# Reading a Nanobody Interface, One Change at a Time

The target is the contact-dependent growth inhibition system immunity protein from Streptomyces, possibly one domain of it.

Target sequence: MRVPLGELSAADLRTLLSRQVALPYVLPFAVRLLIEEPLLDACFYEGDLLLAAVNAPASAWALLPEPGARLRAVITTLPEAMVAGLTRGAAEDLARFVARPEMLR

Starting nanobody, numbered sequentially along the chain: QVQLQESGGGLVQAGGSLRLSCAASGRTFSIIYVGWFRQAPGKEREFVAAVKWRSGKTYNADSVKGRFTISRDNAKNTVSLQMNSLKPEDTAVYYCAAQARGVSSDSIFHYWGQGTQVTVSS

Predicted complex (target, then binder):
């Protein structure tokens, strides 16, 4: 990656998340975008960045309790009707993330 | 900063219709979604419907699907909720809400109107 982290696009962030590159540094930037626009279409579909972020390994999120808590708070406010419009399995992925042990800490 | 003002509430008999309006002002270019929520006495606020500002894609709670239609007029910065086949259980204060870019929040909807009362008599 040749772009400084402060200049990464949403598409760059989704790519780095899917490749599990620099997760402790990438996840906080992704969270900042997601708390403003949780269903952001970064490159493929509505919610793609959100789903890439919540599917990051629990070990990466364990290093980031405050960003994780902020994202979980926003996710709990998503209307079910808007989540139903996302990809298959999205609701399950979001519920799994909200229920994770690192959130309960 | 987006300001939202609801209008169109009132008293109607079961089976009747009402049309609510929400006027947006301020930084309306930043709006991503506008939606309607409602809160009946003693109950939690619940989602009713939303529209994505740019695309016009709509979302409806199951409880109102087929009866309520949300629509937008971006030229006038307004969103409407057409409510048909009203039931007594639709009685609530209806709130307009917006999600906008550049606002950091723990909630998907950042701006809220003051609400308009809808009362459906049997």
């Amino acid at each position: 990656m040749r772009v400084p982290l402060g200049e990464l696009s949403a598409a760059d962030l989704r790519t780095l998340l899917s490749r599990q590159v620099a997760l402790p540094y990438v996840l906080p930037f992704a969270v900042r975008l997601l708390i403003e626009e949780p269903l952001l279409d970064a490159c493929f579909y509505e919610g793609d960045l959100l789903l890439a972020a919540v599917n990051a390994p629990a070990s990466a999120w364990a290093l980031l309790p405050e960003p994780g808590a902020r994202l979980r708070a926003v996710i709990t406010t998503l209307p079910e009707a808007m989540v139903a419009g996302l990809t298959r399995g999205a609701a399950e992925d979001l519920a799994r993330f909200v229920a994770r042990p690192e959130m309960l800490r | 900063q987006v300001q939202l003002q609801e209008s169109g509430g009132g008293l109607v008999q079961a089976g009747g219709s009402l049309r609510l309006s929400c006027a947006a002002s301020g930084r309306t270019f930043s709006i991503i979604y506008v939606g309607w929520f409602r809160q009946a006495p003693g109950k939690e606020r619940e989602f009713v419907a939303a529209v994505k500002w740019r695309s016009g894609k709509t979302y409806n709670a199951d409880s109102v699907k087929g009866r309520f239609t949300i629509s937008r007029d971006n030229a006038k910065n307004t969103v409407s909720l057409q409510m048909n086949s009203l039931k007594p259980e639709d009685t609530a204060v209806y709130y307009c809400a917006a999600q906008a870019r550049g606002v950091s929040s723990d909630s998907i909807f950042h701006y809220w109107g003051q609400g308009t009362q809808v009362t459906v008599s049997s």

All structures and binding effects described here are computed, not measured, and they may be wrong.

## Trial 1: Y33G/S104Y

Binder Y33, in CDR1, hydrogen-bonds to target E46 and lies against target M82. Binder S104, in CDR3, hydrogen-bonds to target R70. The starting design is the current lead. What happens when Y33 becomes glycine and S104 becomes tyrosine?

Result: The modelled interaction gets weaker, so the current lead stays as it is. G33 has no lasting contact with the target, while Y104 leaves R70 and rests against target I35. Binder F47 also loses M82, and binder I108 loses its packing against T77. A likely reason is that glycine has no side chain to replace what the tyrosine was doing, though the pair was tested together.

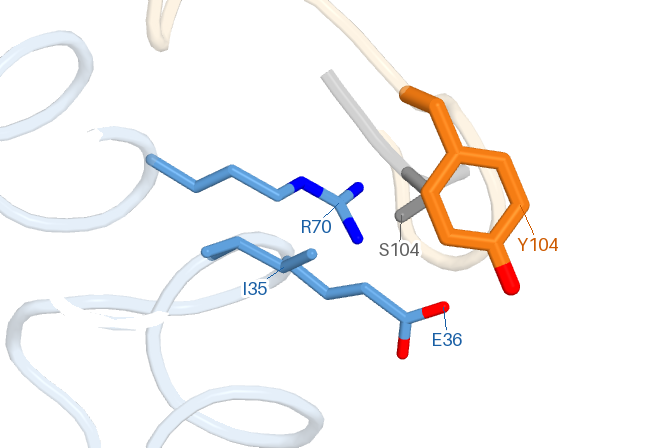
Close-up of S104Y with target residues I35, E36 and R70; the old side chain is gray, the new one orange and the target blue. These views use one predicted model apiece and draw its polar contacts as dashes; a bond that most other predictions lack is treated as absent in the text.

## Trial 2: R101K/H110N

Binder R101, in CDR3, forms a salt bridge with target E37. H110, at the far end of the same loop, makes only slight contact with target I35 and E36. What do lysine at 101 and asparagine at 110 do to the prediction?

Result: No clear change is predicted in either direction, and neither substitution is carried forward. K101 keeps the positive charge but only grazes E36 and E37, and N110 has no stable contact. Perhaps the salt bridge from R101 contributes little here, although an opposing effect from H110N could hide a cost.

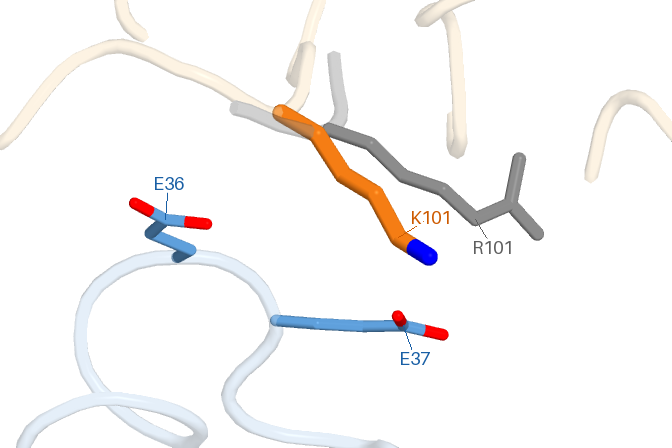
Close-up of R101K with target residues E36 and E37.

## Trial 3: S105E/I108F

Both positions are in CDR3. Binder S105 lightly touches target I35, R70 and V74. Binder I108 is buried against target P38, T77, L78 and M82, and its backbone hydrogen-bonds to T77. How does the design respond to glutamate at 105 and phenylalanine at 108?

Result: The pair is expected to help, and both substitutions join the current lead. F108 keeps the backbone hydrogen bond and now lies against P38, L39, L78 and M82. E105 touches the same residues as lightly as before, while binder D106 gains packing against R70. The larger aromatic ring probably suits this largely nonpolar patch, but the trial cannot divide the credit between the two changes.

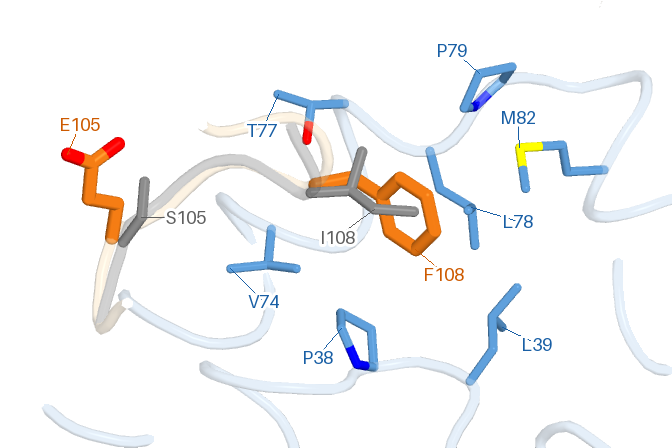
Close-up of I108F and S105E with target residues P38, L39, V74, T77, L78, P79 and M82.

## Trial 4: Y33R/Q99N

In the current lead, binder Y33 packs against target L39 and M82 and hydrogen-bonds to E46. The side chain of binder Q99, in CDR3, hydrogen-bonds to the backbone of target E36. Would arginine at 33 and asparagine at 99 improve on this?

Result: Together they are expected to hurt, and the current lead is unchanged. R33 does form salt bridges with E37 and E46 while still covering L39 and M82. N99, however, only brushes E37, binder R101 loses its salt bridge with E37, and binder S107 no longer packs against T77. F108 gains contact with T77 and P79. Asparagine is shorter than glutamine, which may explain the lost reach to E36.

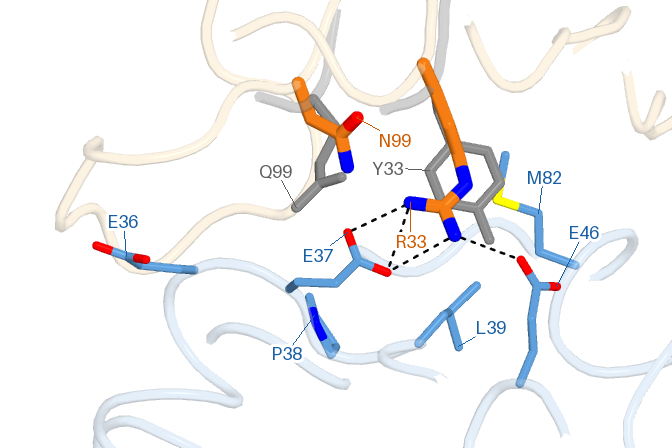
Close-up of Y33R and Q99N with target residues E36, E37, P38, L39, E46 and M82.

## Trial 5: A50D/D106Q

Binder A50, in CDR2, sits lightly beside target M82. Binder D106, in CDR3, packs against target R70 and A73 and forms a salt bridge with R70. What follows if A50 becomes aspartate and D106 becomes glutamine?

Result: The modelled interaction gets much weaker, and neither change is kept. The prediction no longer settles on a reliable placement for the binder, so there are no new contacts to interpret. One plausible contributor is the charge that A50D puts next to the nonpolar M82.

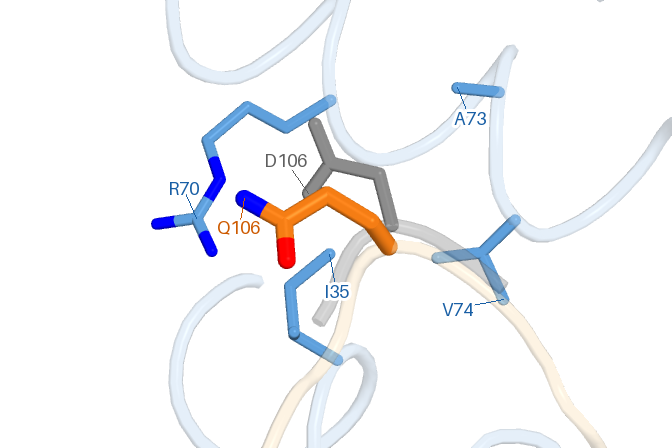
Close-up of D106Q, with the variant laid onto the earlier design's pose, and target residues I35, R70, A73 and V74.

## Trial 6: Y33P/F109L

Binder Y33 still holds L39, M82 and E46 on the target. Binder F109, near the end of CDR3, packs against target P79 and M82. Can proline at 33 and leucine at 109 take over these roles?

Result: A large loss is predicted, and the current lead stands. No dependable binding position emerges, so the contacts cannot show which substitution matters more. Proline cannot offer the side-chain hydrogen bond that Y33 makes to E46, which may be part of the problem.

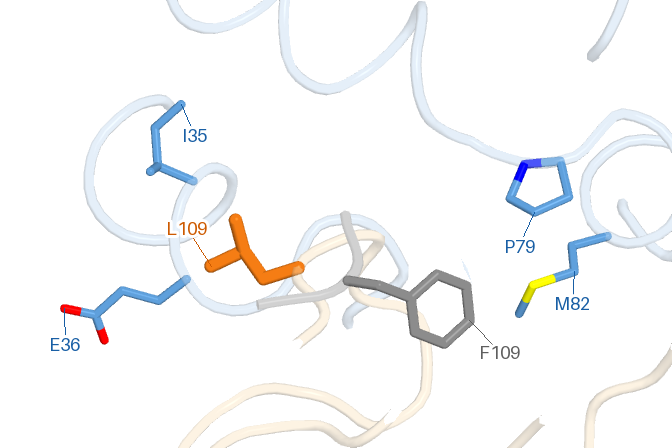
Close-up of F109L, with the variant laid onto the earlier design's pose, and target residues I35, E36, P79 and M82.

## Trial 7: I32R/K52T

Binder I32, in CDR1, rests against target E37. Binder K52, in CDR2, forms a salt bridge with target E46. Here arginine replaces I32 and threonine replaces K52. Does the exchange pay off?

Result: It is expected to hurt, and the current lead does not move. R32 gains a salt bridge with E37, but R101 loses its own to the same residue. T52 hardly reaches E46, and binder K57 loses its salt bridge there too. D106 also loses packing against R70, while binder Y59 gains contact with G85. The short, neutral threonine probably serves the acidic E46 poorly.

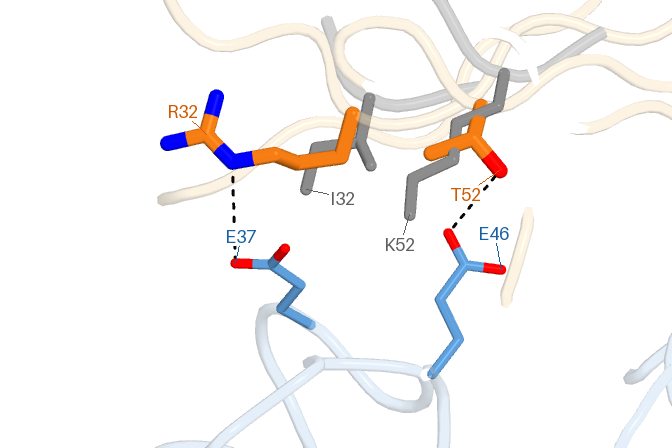
Close-up of I32R and K52T with target residues E37 and E46.

## Trial 8: Y33F/F109L

Phenylalanine at 33 keeps the aromatic ring of the tyrosine that packs against target L39 and M82, but lacks the hydroxyl group, and Y33 also hydrogen-bonds to E46. It is paired with leucine at 109, where F109 meets target P79 and M82. How much does the design feel this?

Result: The predicted interaction weakens greatly, so both substitutions are dropped. The model again finds no trustworthy placement. Losing a polar group that faces E46 may contribute, but F109L is present as well, and the two effects cannot be separated.

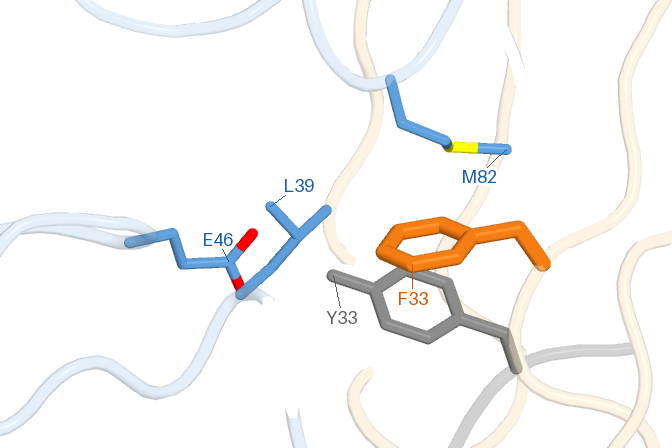
Close-up of Y33F with target residues L39, E46 and M82.

## Trial 9: A100F/F108W

Binder A100, in CDR3, lightly touches target E36. Binder F108 packs against target P38, L39, L78 and M82, with its backbone hydrogen-bonded to T77. Both now receive larger aromatic side chains, phenylalanine at 100 and tryptophan at 108. Is more aromatic surface better?

Result: Not according to the model, which predicts a much weaker interaction; the current lead remains. W108 keeps every contact of F108 and adds P79, while F100 still only skims E36. The losses lie elsewhere: Y33 gives up L39, S104 its hydrogen bond to R70, and D106 its packing against R70. The added bulk may disturb these neighbors, though the contacts alone do not account for so large a drop.

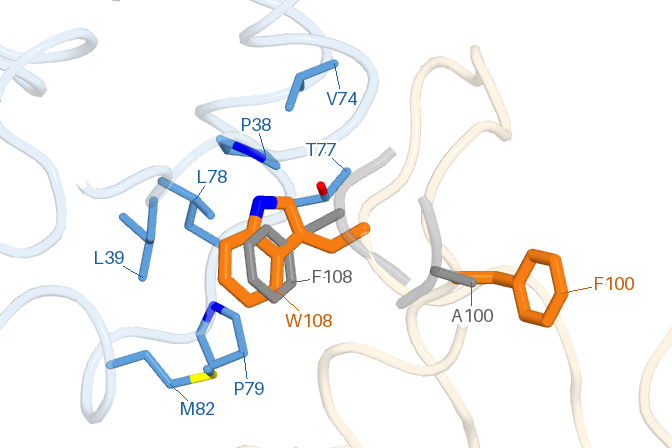
Close-up of F108W and A100F with target residues P38, L39, V74, T77, L78, P79 and M82.

## Trial 10: Y33W/G102M

Binder Y33 packs against target L39 and M82 and hydrogen-bonds to E46. Binder G102, in CDR3, just meets target E36. What do tryptophan at 33 and methionine at 102 change?

Result: The design is predicted to bind less well than the current lead, which is retained. W33 still covers L39 and M82 but has no hydrogen bond to E46, and M102 touches E36 no more firmly than glycine did. Q99 and S104 lose their hydrogen bonds to E36 and R70, and F109 loses M82, while Y59 gains G85. Tryptophan preserves the aromatic packing but not the tyrosine's polar contact, a likely part of the cost.

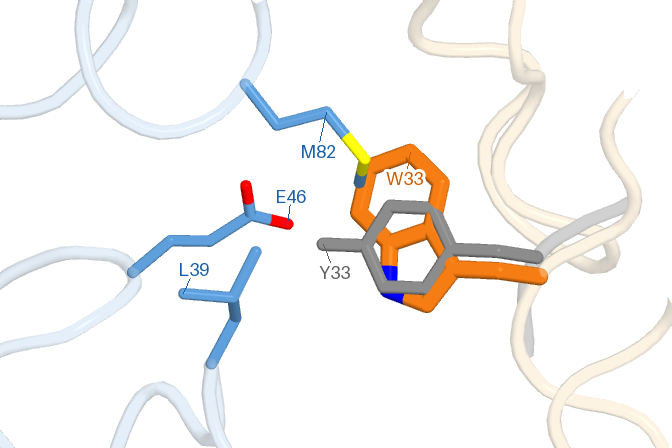
Close-up of Y33W with target residues L39, E46 and M82.

## Trial 11: I32N/D106W

Binder I32 rests against target E37. Binder D106 packs against target R70 and A73 and has a salt bridge with R70. Asparagine now goes in at 32 and tryptophan at 106, which removes that salt bridge. Which way does the prediction go?

Result: The modelled interaction gets stronger, and both substitutions are carried forward. The N32 side chain hydrogen-bonds to the backbone of E36 while still resting against E37. W106 spreads over A69, R70 and A73. R101 trades its salt bridge with E37 for packing against E36, the backbone of binder G102 hydrogen-bonds to E36, and F108 gains V74. Tryptophan's broad surface probably suits this part of the target, but I32N may share the credit.

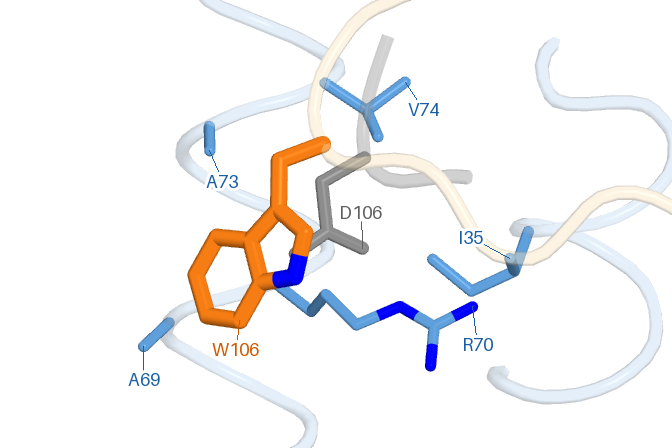
Close-up of D106W with target residues I35, A69, R70, A73 and V74.

## Trial 12: K52N/S107D

Binder K52 forms a salt bridge with target E46, and binder S107, in CDR3, packs against target T77. What if K52 becomes asparagine and S107 becomes aspartate?

Result: The prediction is essentially level with the current lead, which is kept. N52 exchanges the salt bridge for a hydrogen bond to E46, and D107 still packs against T77. Y59 gains G85, and W106 gains a backbone-to-backbone hydrogen bond with V74. Asparagine's polar side chain may partly compensate for the missing charge.

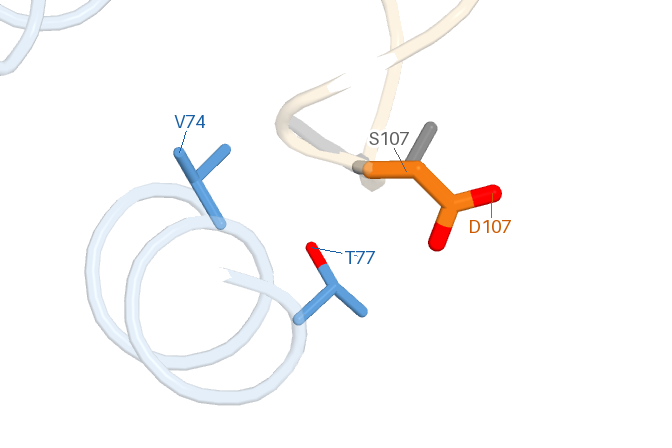
Close-up of S107D with target residues V74 and T77.

## Trial 13: K52N/K57R

K52N is tested again, now beside K57R. In the current lead, binder K52 and K57, both in CDR2, each form a salt bridge with target E46. What does this combination do?

Result: It is expected to help, and both substitutions enter the current lead. N52 hydrogen-bonds to E46. R57 keeps its salt bridge with E46 and adds a side-chain hydrogen bond to the backbone of G85, which Y59 now also packs against. Arginine's larger polar group may allow both contacts. K52N brought no clear gain beside S107D, which points toward K57R without proving its role.

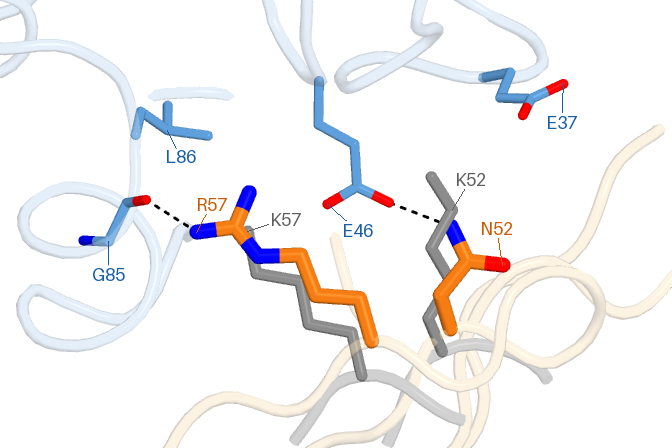
Close-up of K57R and K52N with target residues E37, E46, G85 and L86.

## Trial 14: Y33R/S55H

Arginine returns at 33, where the tyrosine holds target L39, M82 and E46. This time its partner is histidine at binder S55, a CDR2 residue that lightly touches E46. How does the current lead take it?

Result: Badly, in the model: the predicted interaction is far weaker, and nothing is carried forward. No reliable pose remains, so the contacts offer no explanation. Arginine does lack the tyrosine's aromatic ring, which may matter beside L39 and M82.

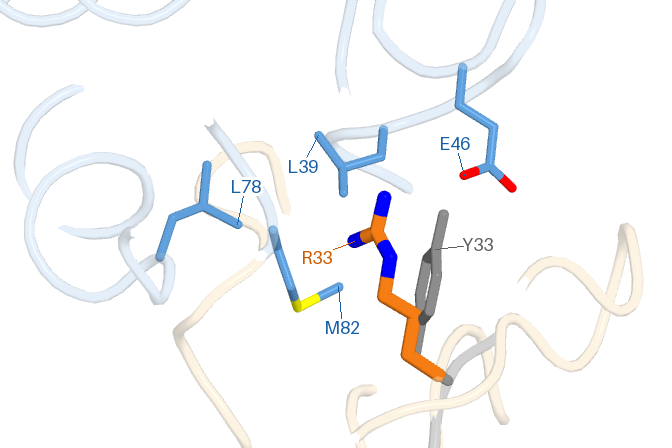
Close-up of Y33R, with the variant laid onto the earlier design's pose, and target residues L39, E46, L78 and M82.

## Trial 15: Y59I/F108L

Binder Y59, in CDR2, hydrogen-bonds to target E46 and packs against M82 and G85. Binder F108 covers target P38, L39, V74, L78 and M82, and its backbone hydrogen-bonds to T77. Are isoleucine at 59 and leucine at 108, both nonpolar, adequate stand-ins?

Result: They are expected to hurt severely, and the current lead is untouched. The predicted placement is no longer dependable. Both substitutions remove an aromatic ring, and isoleucine cannot make the side-chain hydrogen bond to E46, so either could contribute.

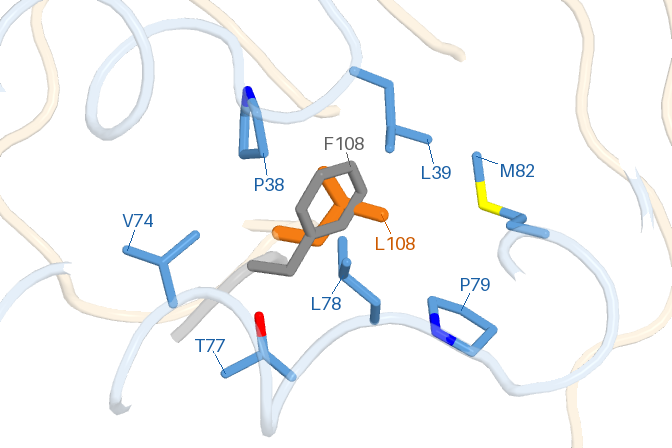
Close-up of F108L with target residues P38, L39, V74, T77, L78, P79 and M82.

## Trial 16: Y33M/F108V

Methionine replaces Y33, which meets target L39, M82 and E46. Valine replaces F108, which sits among target P38, L39, V74, L78 and M82. Both new side chains are nonpolar. Does the binding mode survive?

Result: In the model it does not. The binder moves to a different pose, neither new residue holds a stable target contact, and the interaction is predicted to be much weaker. The current lead stays. Valine is much smaller than phenylalanine and probably covers the nonpolar patch poorly, but Y33M may be equally to blame.

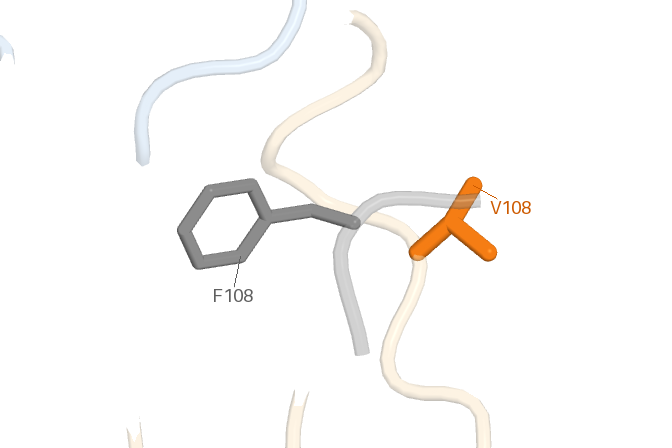
Close-up of F108V, with the old binder laid onto the new pose and no target residue close enough to be drawn.

## Trial 17: S55D/V103I

Binder S55 lightly touches target E46. The backbone of binder V103, in CDR3, hydrogen-bonds to target R70. What do aspartate at 55 and isoleucine at 103 bring?

Result: The modelled interaction gets weaker, and neither substitution is adopted. D55 has no lasting target contact, I103 only grazes I35 and E36 in place of the bond to R70, and Y59 loses G85. A negative charge placed near the acidic E46 is probably unfavorable.

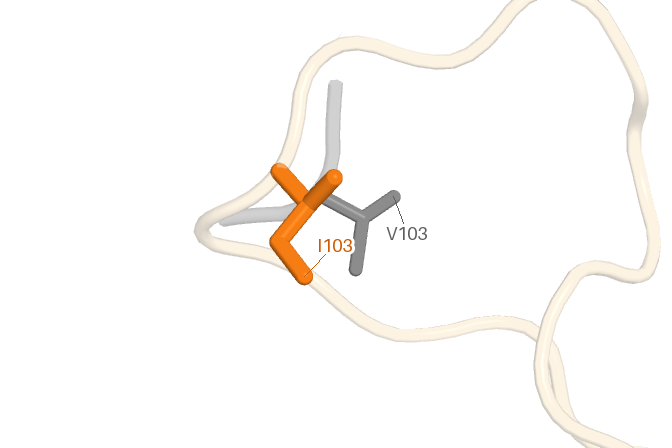
Close-up of V103I, with no target residue close enough to be drawn.

## The final design

The overall best is the design from trial 13, which carries I32N, K52N, K57R, S105E, D106W and I108F. It is predicted to bind far better than the starting design.

Final nanobody sequence: QVQLQESGGGLVQAGGSLRLSCAASGRTFSINYVGWFRQAPGKEREFVAAVNWRSGRTYNADSVKGRFTISRDNAKNTVSLQMNSLKPEDTAVYYCAAQARGVSEWSFFHYWGQGTQVTVSS

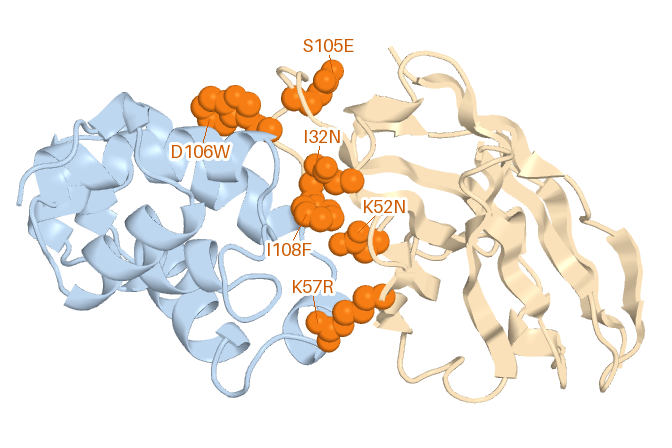
The whole final complex, with the target pale blue, the binder pale orange and the side chains that differ from the start shown as orange spheres.

## What this target wants from a binder

The predictions favor aromatic side chains against the target's nonpolar surface. At 108, phenylalanine is the best choice tried: it faces P38, L39, V74, L78 and M82, and designs with tryptophan, leucine or valine there all fare much worse. F109, against P79 and M82, also looks worth keeping, since both designs with leucine do badly. At 106, tryptophan over A69, R70 and A73 appears in a successful pair. Each of these changes had a partner, so the lessons are likely rather than settled.

Around E46, the predictions favor polar or positively charged groups. Y33 combines a hydrogen bond to E46 with packing against L39 and M82, and glycine, arginine, proline, phenylalanine, tryptophan and methionine all appear there in weaker designs. Y59 plays a similar part, though it was tested only once. N52 and R57 complete this region, with R57 also reaching the backbone of G85.

Near E36, side chains that hydrogen-bond to the target's backbone seem useful, as N32 and Q99 do. The salt bridge from R101 to E37 looks dispensable: it disappears once with no clear change and once in an improved design.

What to avoid is an acidic residue at 50, beside M82, or at 55, near E46; a smaller side chain at 108; and the assumption that bigger is always better, because tryptophan at 108 gains a contact in a design that is still predicted to be much weaker.